The target was a ferritin-like diiron domain-containing protein.

Target sequence: MKDLKGTKTEKNLMEAFAGESQARNKYTYFASKAKKEGYEQIASIFLETAENEKEHAKLHFKKLEGIGNTIDNLKAAAAGENFEWTEMYPRMAKDAREEGFEEIAKMFEGIAEIEKGHEARYQKLLKI

Starting minibinder sequence: SRPLTAEELFRRAVEELEEGRFEEFVDYAFRAYVRASGLLERRIYLLRFVVYWAIGYPAYARSR

Structure prediction before any mutation:
């Protein structure tokens, strides 16, 4: 097998994983709206598409070796939550507040607190 | 003169995204991912990339 590291193919897999992951989430929100409007079959089609996008994203993620054993996955999840609550969301809240979007700033701060709790939960599991 | 660390590369990627330069964001984020020193760090940068991709992609797609 050829080494993927640093290749255009690896970059393309990375972009595809991100795009398919976002599309999957988006279609679940579209399905919810369609259902509220009474379009049950359209909602079902959106959910079916979301499942296809999830499976596509998984194929790309596996090629990127994104899934390890459970311990490795807990470590990756904990690190991701830590980054989000210590760096990403605080920066985004600061920017939003400086631009006068106080309600959005508070939303970012609230989400950061949730992510802090998620990290703590993963760290606790790693201790067993 | 010295090569940028994975952390410096990813911080630069976020700066490019904030300036509306989505393709430069992708390039710097990939470089951070490649520079990462081990499999765990590579997975961390991949997952961070997905988060920031979701932030920037809708506006980028509309502009195309």
């Amino acid at each position: 097998m050829k080494d993927l590291k640093g290749t255009k193919t690896e970059k393309n897999l990375m972009e595809a994983f991100a795009g398919e992951s976002q599309a999957r989430n988006k279609y679940t929100y579209f399905a919810s709206k369609a259902k509220k409007e009474g379009y049950e079959q359209i909602a079902s089609i959106f959910l079916e598409t979301a499942e296809n996008e999830k499976e596509h994203a998984k194929l790309h993620f596996k090629k990127l070796e994104g899934i390890g054993n459970t311990i490795d996955n807990l470590k990756a999840a904990a690190a991701g939550e830590n980054f989000e609550w210590t760096e990403m969301y605080p920066r985004m809240a600061k920017d939003a507040r400086e631009e006068g979007f106080e309600e959005i700033a508070k939303m970012f701060e609230g989400i950061a607190e949730i992510e802090k709790g998620h990290e703590a939960r993963y760290q606790k599991l790693l201790k067993i | 003169s010295r090569p940028l660390t994975a952390e410096e590369l990813f911080r630069r990627a976020v700066e490019e995204l904030e300036e509306g330069r989505f393709e430069e964001f992708v390039d710097y984020a990939f470089r951070a991912y490649v520079r990462a020193s081990g499999l765990l760090e590579r997975r961390i940068y991949l997952l961070r990339f997905v988060v920031y991709w979701a932030i920037g992609y809708p506006a980028y797609a509309r502009s195309r």

All structures were computer models of the binder with its target, and all binding outcomes were predicted from them, not measured.

## Design 1: position 18

Mutating binder glutamate 18 to tryptophan was predicted to boost binding over the starting design. The glutamate, in helix 1, had formed a salt bridge with target Arg91, whereas the tryptophan lay against that residue. A broad aromatic face may have suited this patch better than a charge pair. This design became the reference, the best so far and the basis for further mutation.

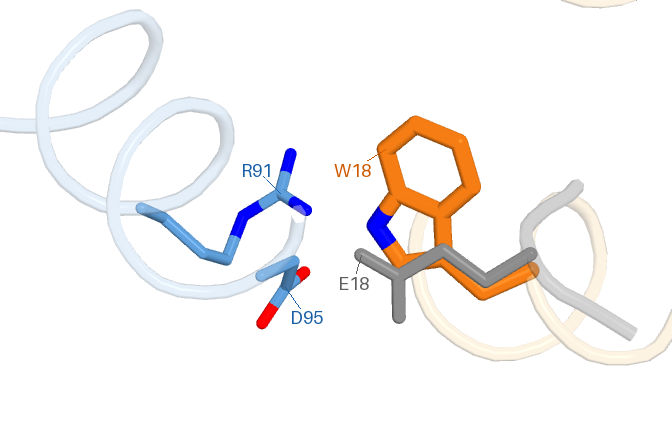
Glutamate 18 (gray) to tryptophan (orange), with target Arg91 and Asp95 in blue. Dashes in these pictures mark polar contacts in a single prediction; the description keeps to bonds found in a majority of the models.

## Design 2: position 47

Changing leucine 47 to tyrosine in binder helix 3 gave a predicted loss. The leucine had rested against target Phe61; the tyrosine instead met Gly80 and Glu84, hydrogen bonding to the latter. Binder Ile55 also lost contact with target Met92. The new bond apparently did not repay the lost nonpolar packing, and leucine stayed.

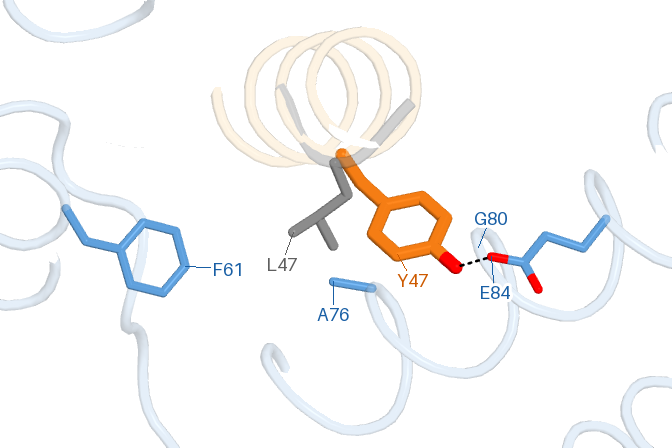
Leucine 47 to tyrosine, with target Phe61, Ala76, Gly80 and Glu84.

## Design 3: position 40

A large predicted loss followed the mutation of binder leucine 40 to arginine. This helix 3 leucine had nestled against target Lys75 and Ala76. The arginine variant could not be placed reliably, so repulsion from Lys75 was only a possible explanation. The reference was unchanged.

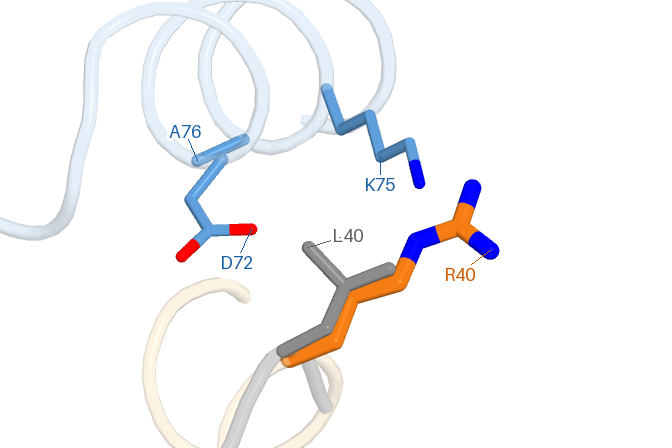
Leucine 40 to arginine, with target Asp72, Lys75 and Ala76.

## Design 4: position 43

Arginine 43 to tyrosine, in binder helix 3, was predicted to diminish binding. The arginine had hydrogen bonded to the backbone of target Glu65, touched Gly66 in the same loop and formed a salt bridge with Asp72. Tyrosine contacted Gly66 and Ala76 but made neither polar interaction, a likely cause of the loss. The backbone hydrogen bond from binder Ala54 to target Gln22 also disappeared. Arginine was retained.

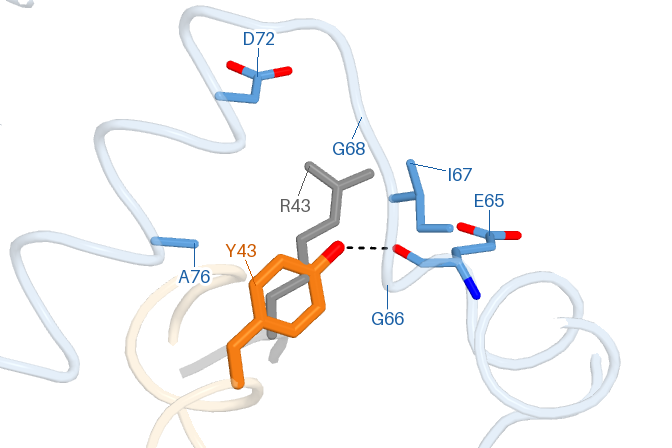
Arginine 43 to tyrosine, with target Glu65, Gly66, Asp72 and Ala76.

## Design 5: position 49

Mutating binder phenylalanine 49 to arginine was predicted to diminish binding sharply, and the change was dropped. From helix 3, the ring had covered target Met14, Glu15 and Ala18. No dependable arrangement emerged for the variant, though a charged group would plausibly fit poorly against methionine and alanine.

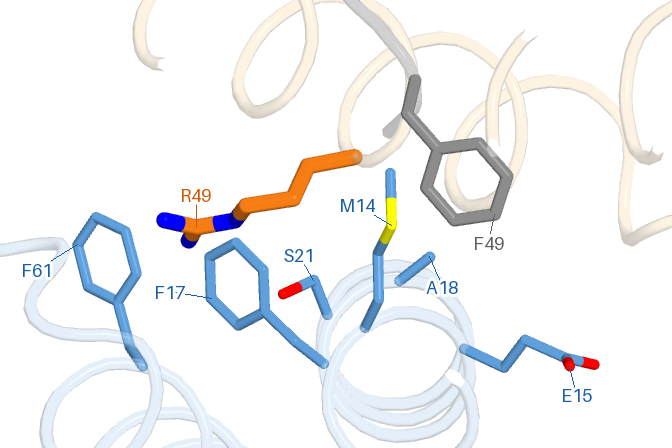
Phenylalanine 49 to arginine, overlaid on the reference pose, with target Met14, Glu15 and Ala18.

## Design 6: position 57

Tyrosine 57 to serine, in binder helix 3, produced a predicted loss. The tyrosine had only grazed target Gln22, while serine hydrogen bonded to it. Elsewhere, binder Trp18 gained contact with target Asp95, and binder Ile55 parted from target Met92. These mixed changes did not clearly explain the result. Tyrosine remained.

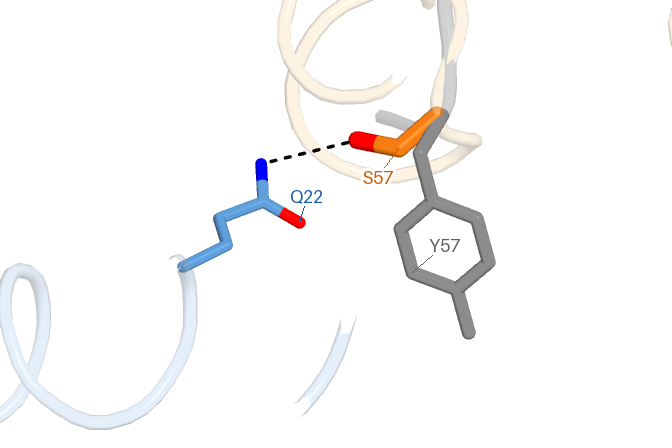
Tyrosine 57 to serine, with target Gln22.

## Design 7: position 51

Changing valine 51 to lysine in binder helix 3 gave a predicted gain. Lysine preserved the valine's contact with target Met88 and also reached Glu84, forming a salt bridge. Its hydrocarbon stem probably stood in for valine while its tip added a complementary charge. Binder Leu47 also gained contact with target Ala76. This design, carrying Trp18 and Lys51, became the reference.

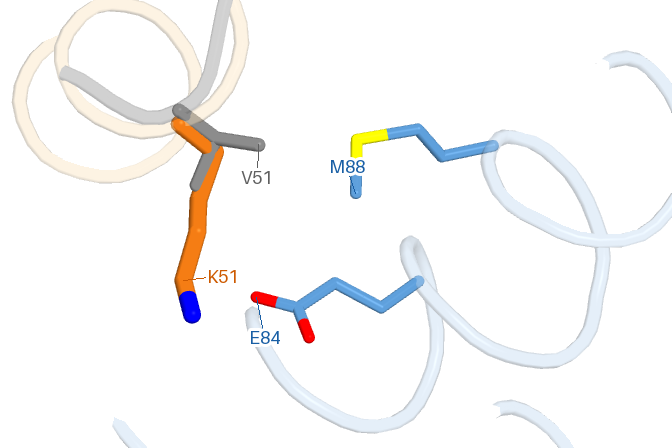
Valine 51 to lysine, with target Glu84 and Met88.

## Design 8: position 53

The mutation of binder tryptophan 53 to tyrosine left predicted binding about the same. The helix 3 tryptophan had spanned target Ala18, Gly19 and Gln22, whereas the smaller ring kept only Ala18. The wider coverage therefore seemed to add little. The reference kept tryptophan.

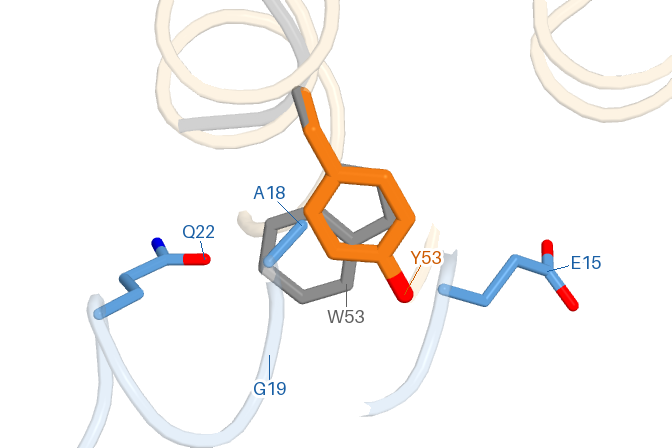
Tryptophan 53 to tyrosine, with target Ala18, Gly19 and Gln22.

## Design 9: position 18

Binder tryptophan 18 to arginine was predicted to diminish binding. In the reference, the tryptophan lay against both target Arg91 and Met92. Arginine formed a salt bridge with target Asp95 and still touched Arg91, but it brought two positive charges together and gave up Met92. As with the original glutamate, a salt bridge appeared less valuable than aromatic packing, and tryptophan stayed.

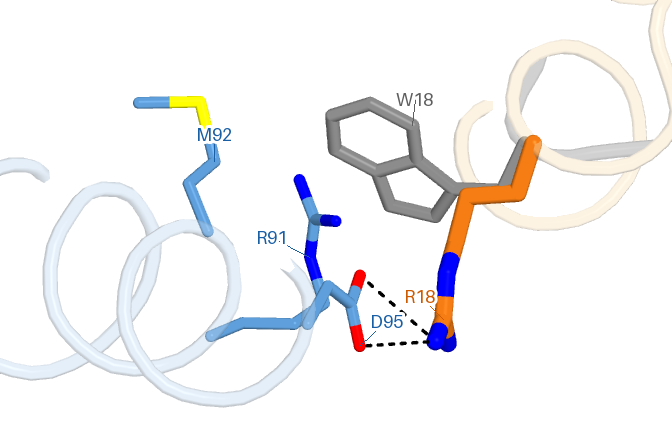
Tryptophan 18 to arginine, with target Arg91, Met92 and Asp95.

## Design 10: position 43

Shortening binder arginine 43 to alanine caused a large predicted loss. The methyl group merely brushed target Ala76, leaving nothing in place of the interactions with Glu65, Gly66 and Asp72. Tyrosine had at least retained some packing, which may explain its milder loss. The mutation was not kept.

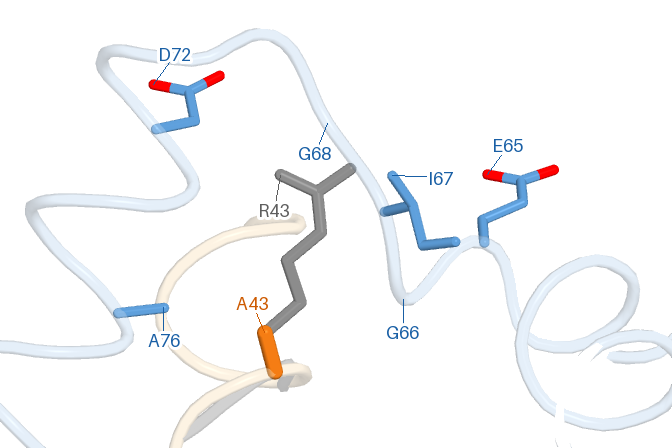
Arginine 43 to alanine, with target Glu65, Gly66, Asp72 and Ala76.

## Design 11: position 43

With binder arginine 43 mutated to lysine, the predicted loss was large. Lysine touched target Gly66 and Ala76 but bonded to neither the Glu65 backbone nor Asp72. Binder Trp18 and Ile55 lost target Met92, binder Leu47 lost target Ala76, and binder Arg42 approached the like-charged target Lys5. Positive charge alone seemed insufficient without arginine's reach and branched hydrogen-bonding group. The reference stood.

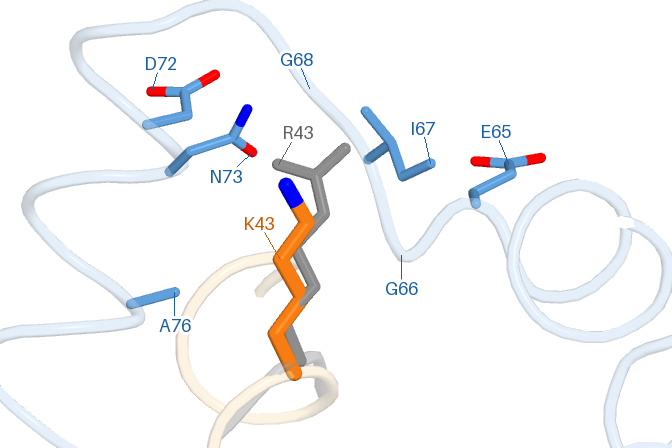
Arginine 43 to lysine, with target Glu65, Gly66, Asp72 and Ala76.

## Design 12: position 30

Phenylalanine 30 to glutamate, in binder helix 2, was predicted to diminish binding greatly. The ring had lain across target Gly6, Glu10, Lys11 and Met14. Glutamate retained only Lys11 and Met14 and sat near the negatively charged Glu15. Binder Asp27 also lost its salt bridge to target Lys11, binder Tyr33 its hydrogen bond to target Glu10, and binder Leu47 its contact with target Ala76. Reduced packing and repulsion probably both contributed, and phenylalanine was retained.

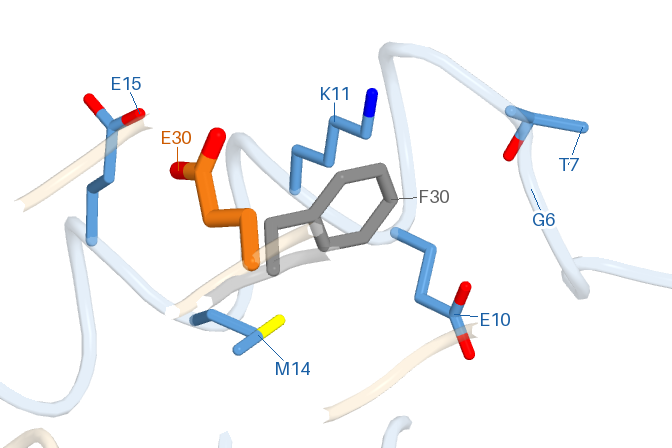
Phenylalanine 30 to glutamate, with target Gly6, Glu10, Lys11, Met14 and Glu15.

## Design 13: position 48

Mutating arginine 48 to tyrosine in binder helix 3 led to a predicted loss. Both side chains leaned on target Phe83, and the variant added contacts from binder Ile44 to target Ala76 and from binder Ile55 to target Met88. The contacts did not account for the outcome. Arginine stayed.

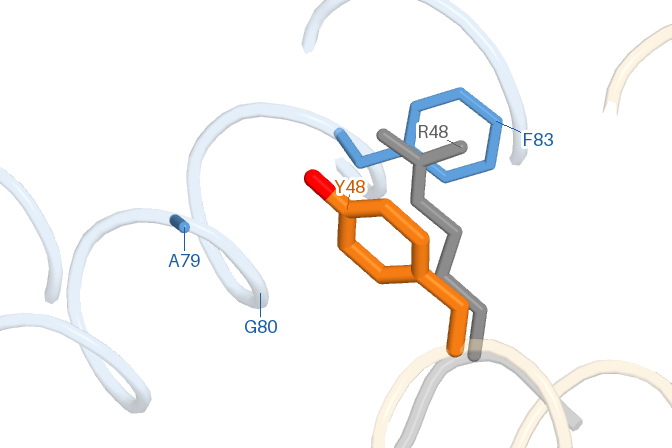
Arginine 48 to tyrosine, with target Ala79, Gly80 and Phe83.

## Design 14: position 54

Binder alanine 54 to serine made essentially no difference to predicted binding. The backbone of this helix 3 alanine had hydrogen bonded to target Gln22, which serine only skimmed. That bond thus appeared to contribute little. The reference kept alanine.

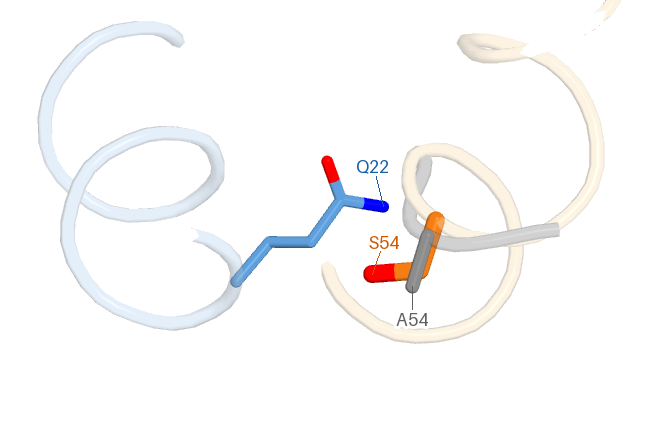
Alanine 54 to serine, with target Gln22.

## Design 15: position 55

Changing isoleucine 55 to arginine in binder helix 3 brought a large predicted loss. Isoleucine had sat against target Met92, whereas arginine made only marginal contact. Binder Trp18 also lost Met92, binder Leu47 lost target Ala76, and binder Arg42 neared the positive target Lys5. The methionine likely needed a nonpolar partner, and isoleucine remained.

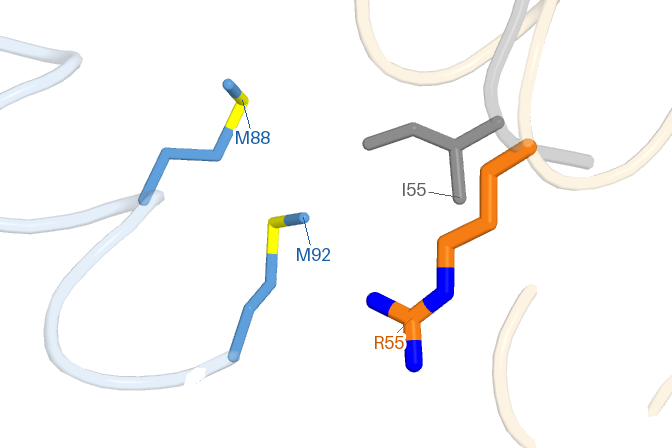
Isoleucine 55 to arginine, with target Met88 and Met92.

## Design 16: position 18

The mutation of binder tryptophan 18 to glutamine was predicted to diminish binding. Packing against target Arg91 and Met92 gave way to glancing contacts with Arg91 and Asp95. Binder Tyr52 gained a hydrogen bond to target Arg91, while binder Leu47 lost target Ala76. Tryptophan was kept, having outperformed acidic, basic and neutral polar residues, probably through its large ring surface.

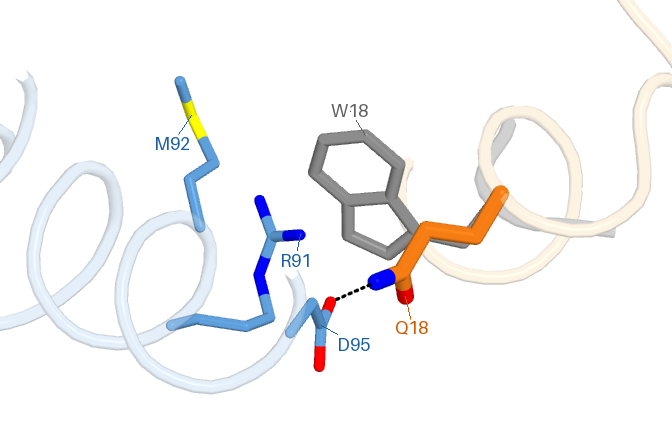
Tryptophan 18 to glutamine, with target Arg91, Met92 and Asp95.

## Design 17: position 44

Isoleucine 44 to asparagine, in binder helix 3, resulted in a large predicted loss. Nonpolar contact with target Ala79 became a hydrogen bond to its backbone. Binder Tyr52 also bonded to target Arg91, but binder Arg43 lost its salt bridge with target Asp72, and binder Trp18 and Leu47 separated from target Met92 and Ala76, respectively. The isoleucine, which was retained, may have helped seat the whole helix.

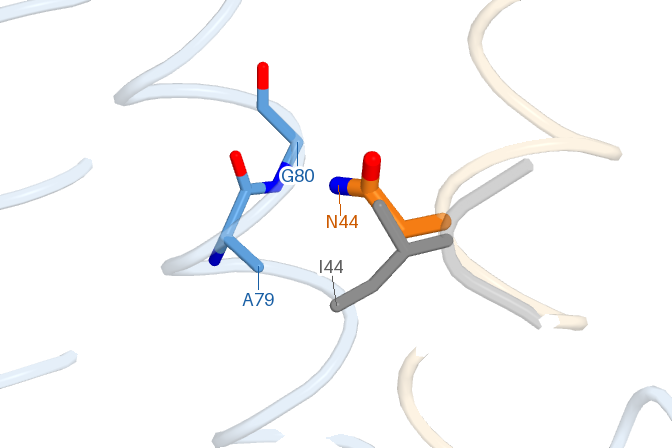
Isoleucine 44 to asparagine, with target Ala79 and Gly80.

## Design 18: position 29

Mutating alanine 29 to methionine in binder helix 2 was predicted to boost binding. Neither residue did more than graze target Met14, so direct contact did not explain the gain. Binder Phe10 newly met target Phe83, suggesting that the larger side chain may have adjusted the binder's own packing. This design became the reference.

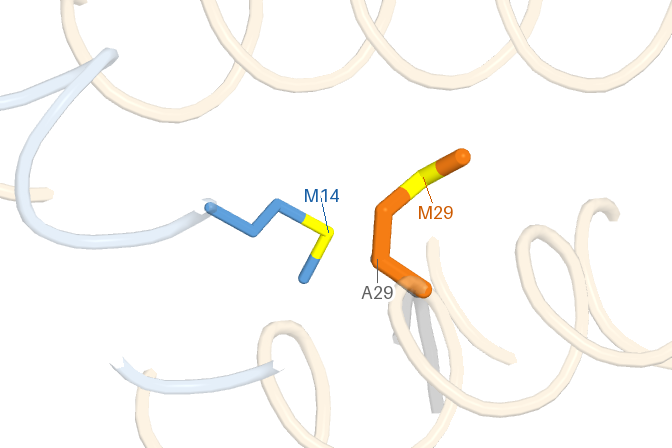
Alanine 29 to methionine, with target Met14.

## The final design and the target's preferences

Design 18 was the best overall, combining glutamate 18 to tryptophan, alanine 29 to methionine and valine 51 to lysine. It showed a large predicted gain over the start, and its interface was modeled with confidence.

Final sequence: SRPLTAEELFRRAVEELWEGRFEEFVDYMFRAYVRASGLLERRIYLLRFVKYWAIGYPAYARSR

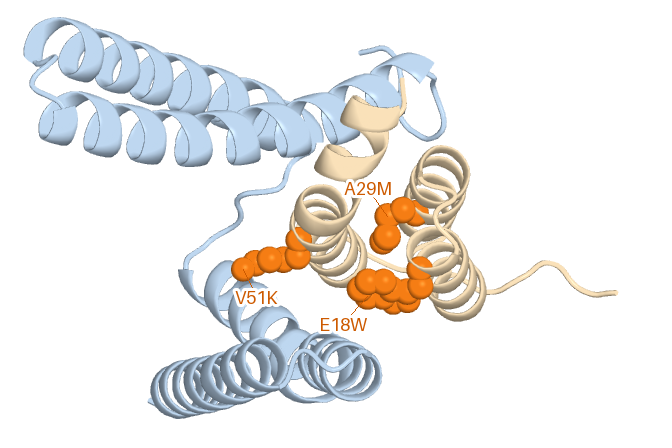
The final complex, with the target in pale blue, the binder in pale orange and side chains that differ from the start as orange spheres.

The predictions favored a largely nonpolar interface centered on binder helix 3. Aromatic residues at binder positions 30 and 49 covered the region around target Met14, while aliphatic residues at 40, 44, 47 and 55 met target Lys75, Ala76, Ala79 and Met92. Binder position 18 did best with tryptophan against target Arg91 and Met92. Binder Leu46 and Val50 contacted target Phe17 but were never varied.

Charge was favored at particular sites: arginine at binder position 43, engaging target Asp72 and the backbone of Glu65 and Ile67 in the final model, and lysine at 51, pairing with target Glu84 while covering Met88. Binder Met29, Arg48 and Tyr57 were preferred for less clear reasons, whereas position 53 tolerated tyrosine and 54 tolerated serine.

The predictions argued against shortening or replacing binder Arg43, against the charged residues tried at 30, 40, 49 and 55, and against trading nonpolar packing for a new hydrogen bond or salt bridge.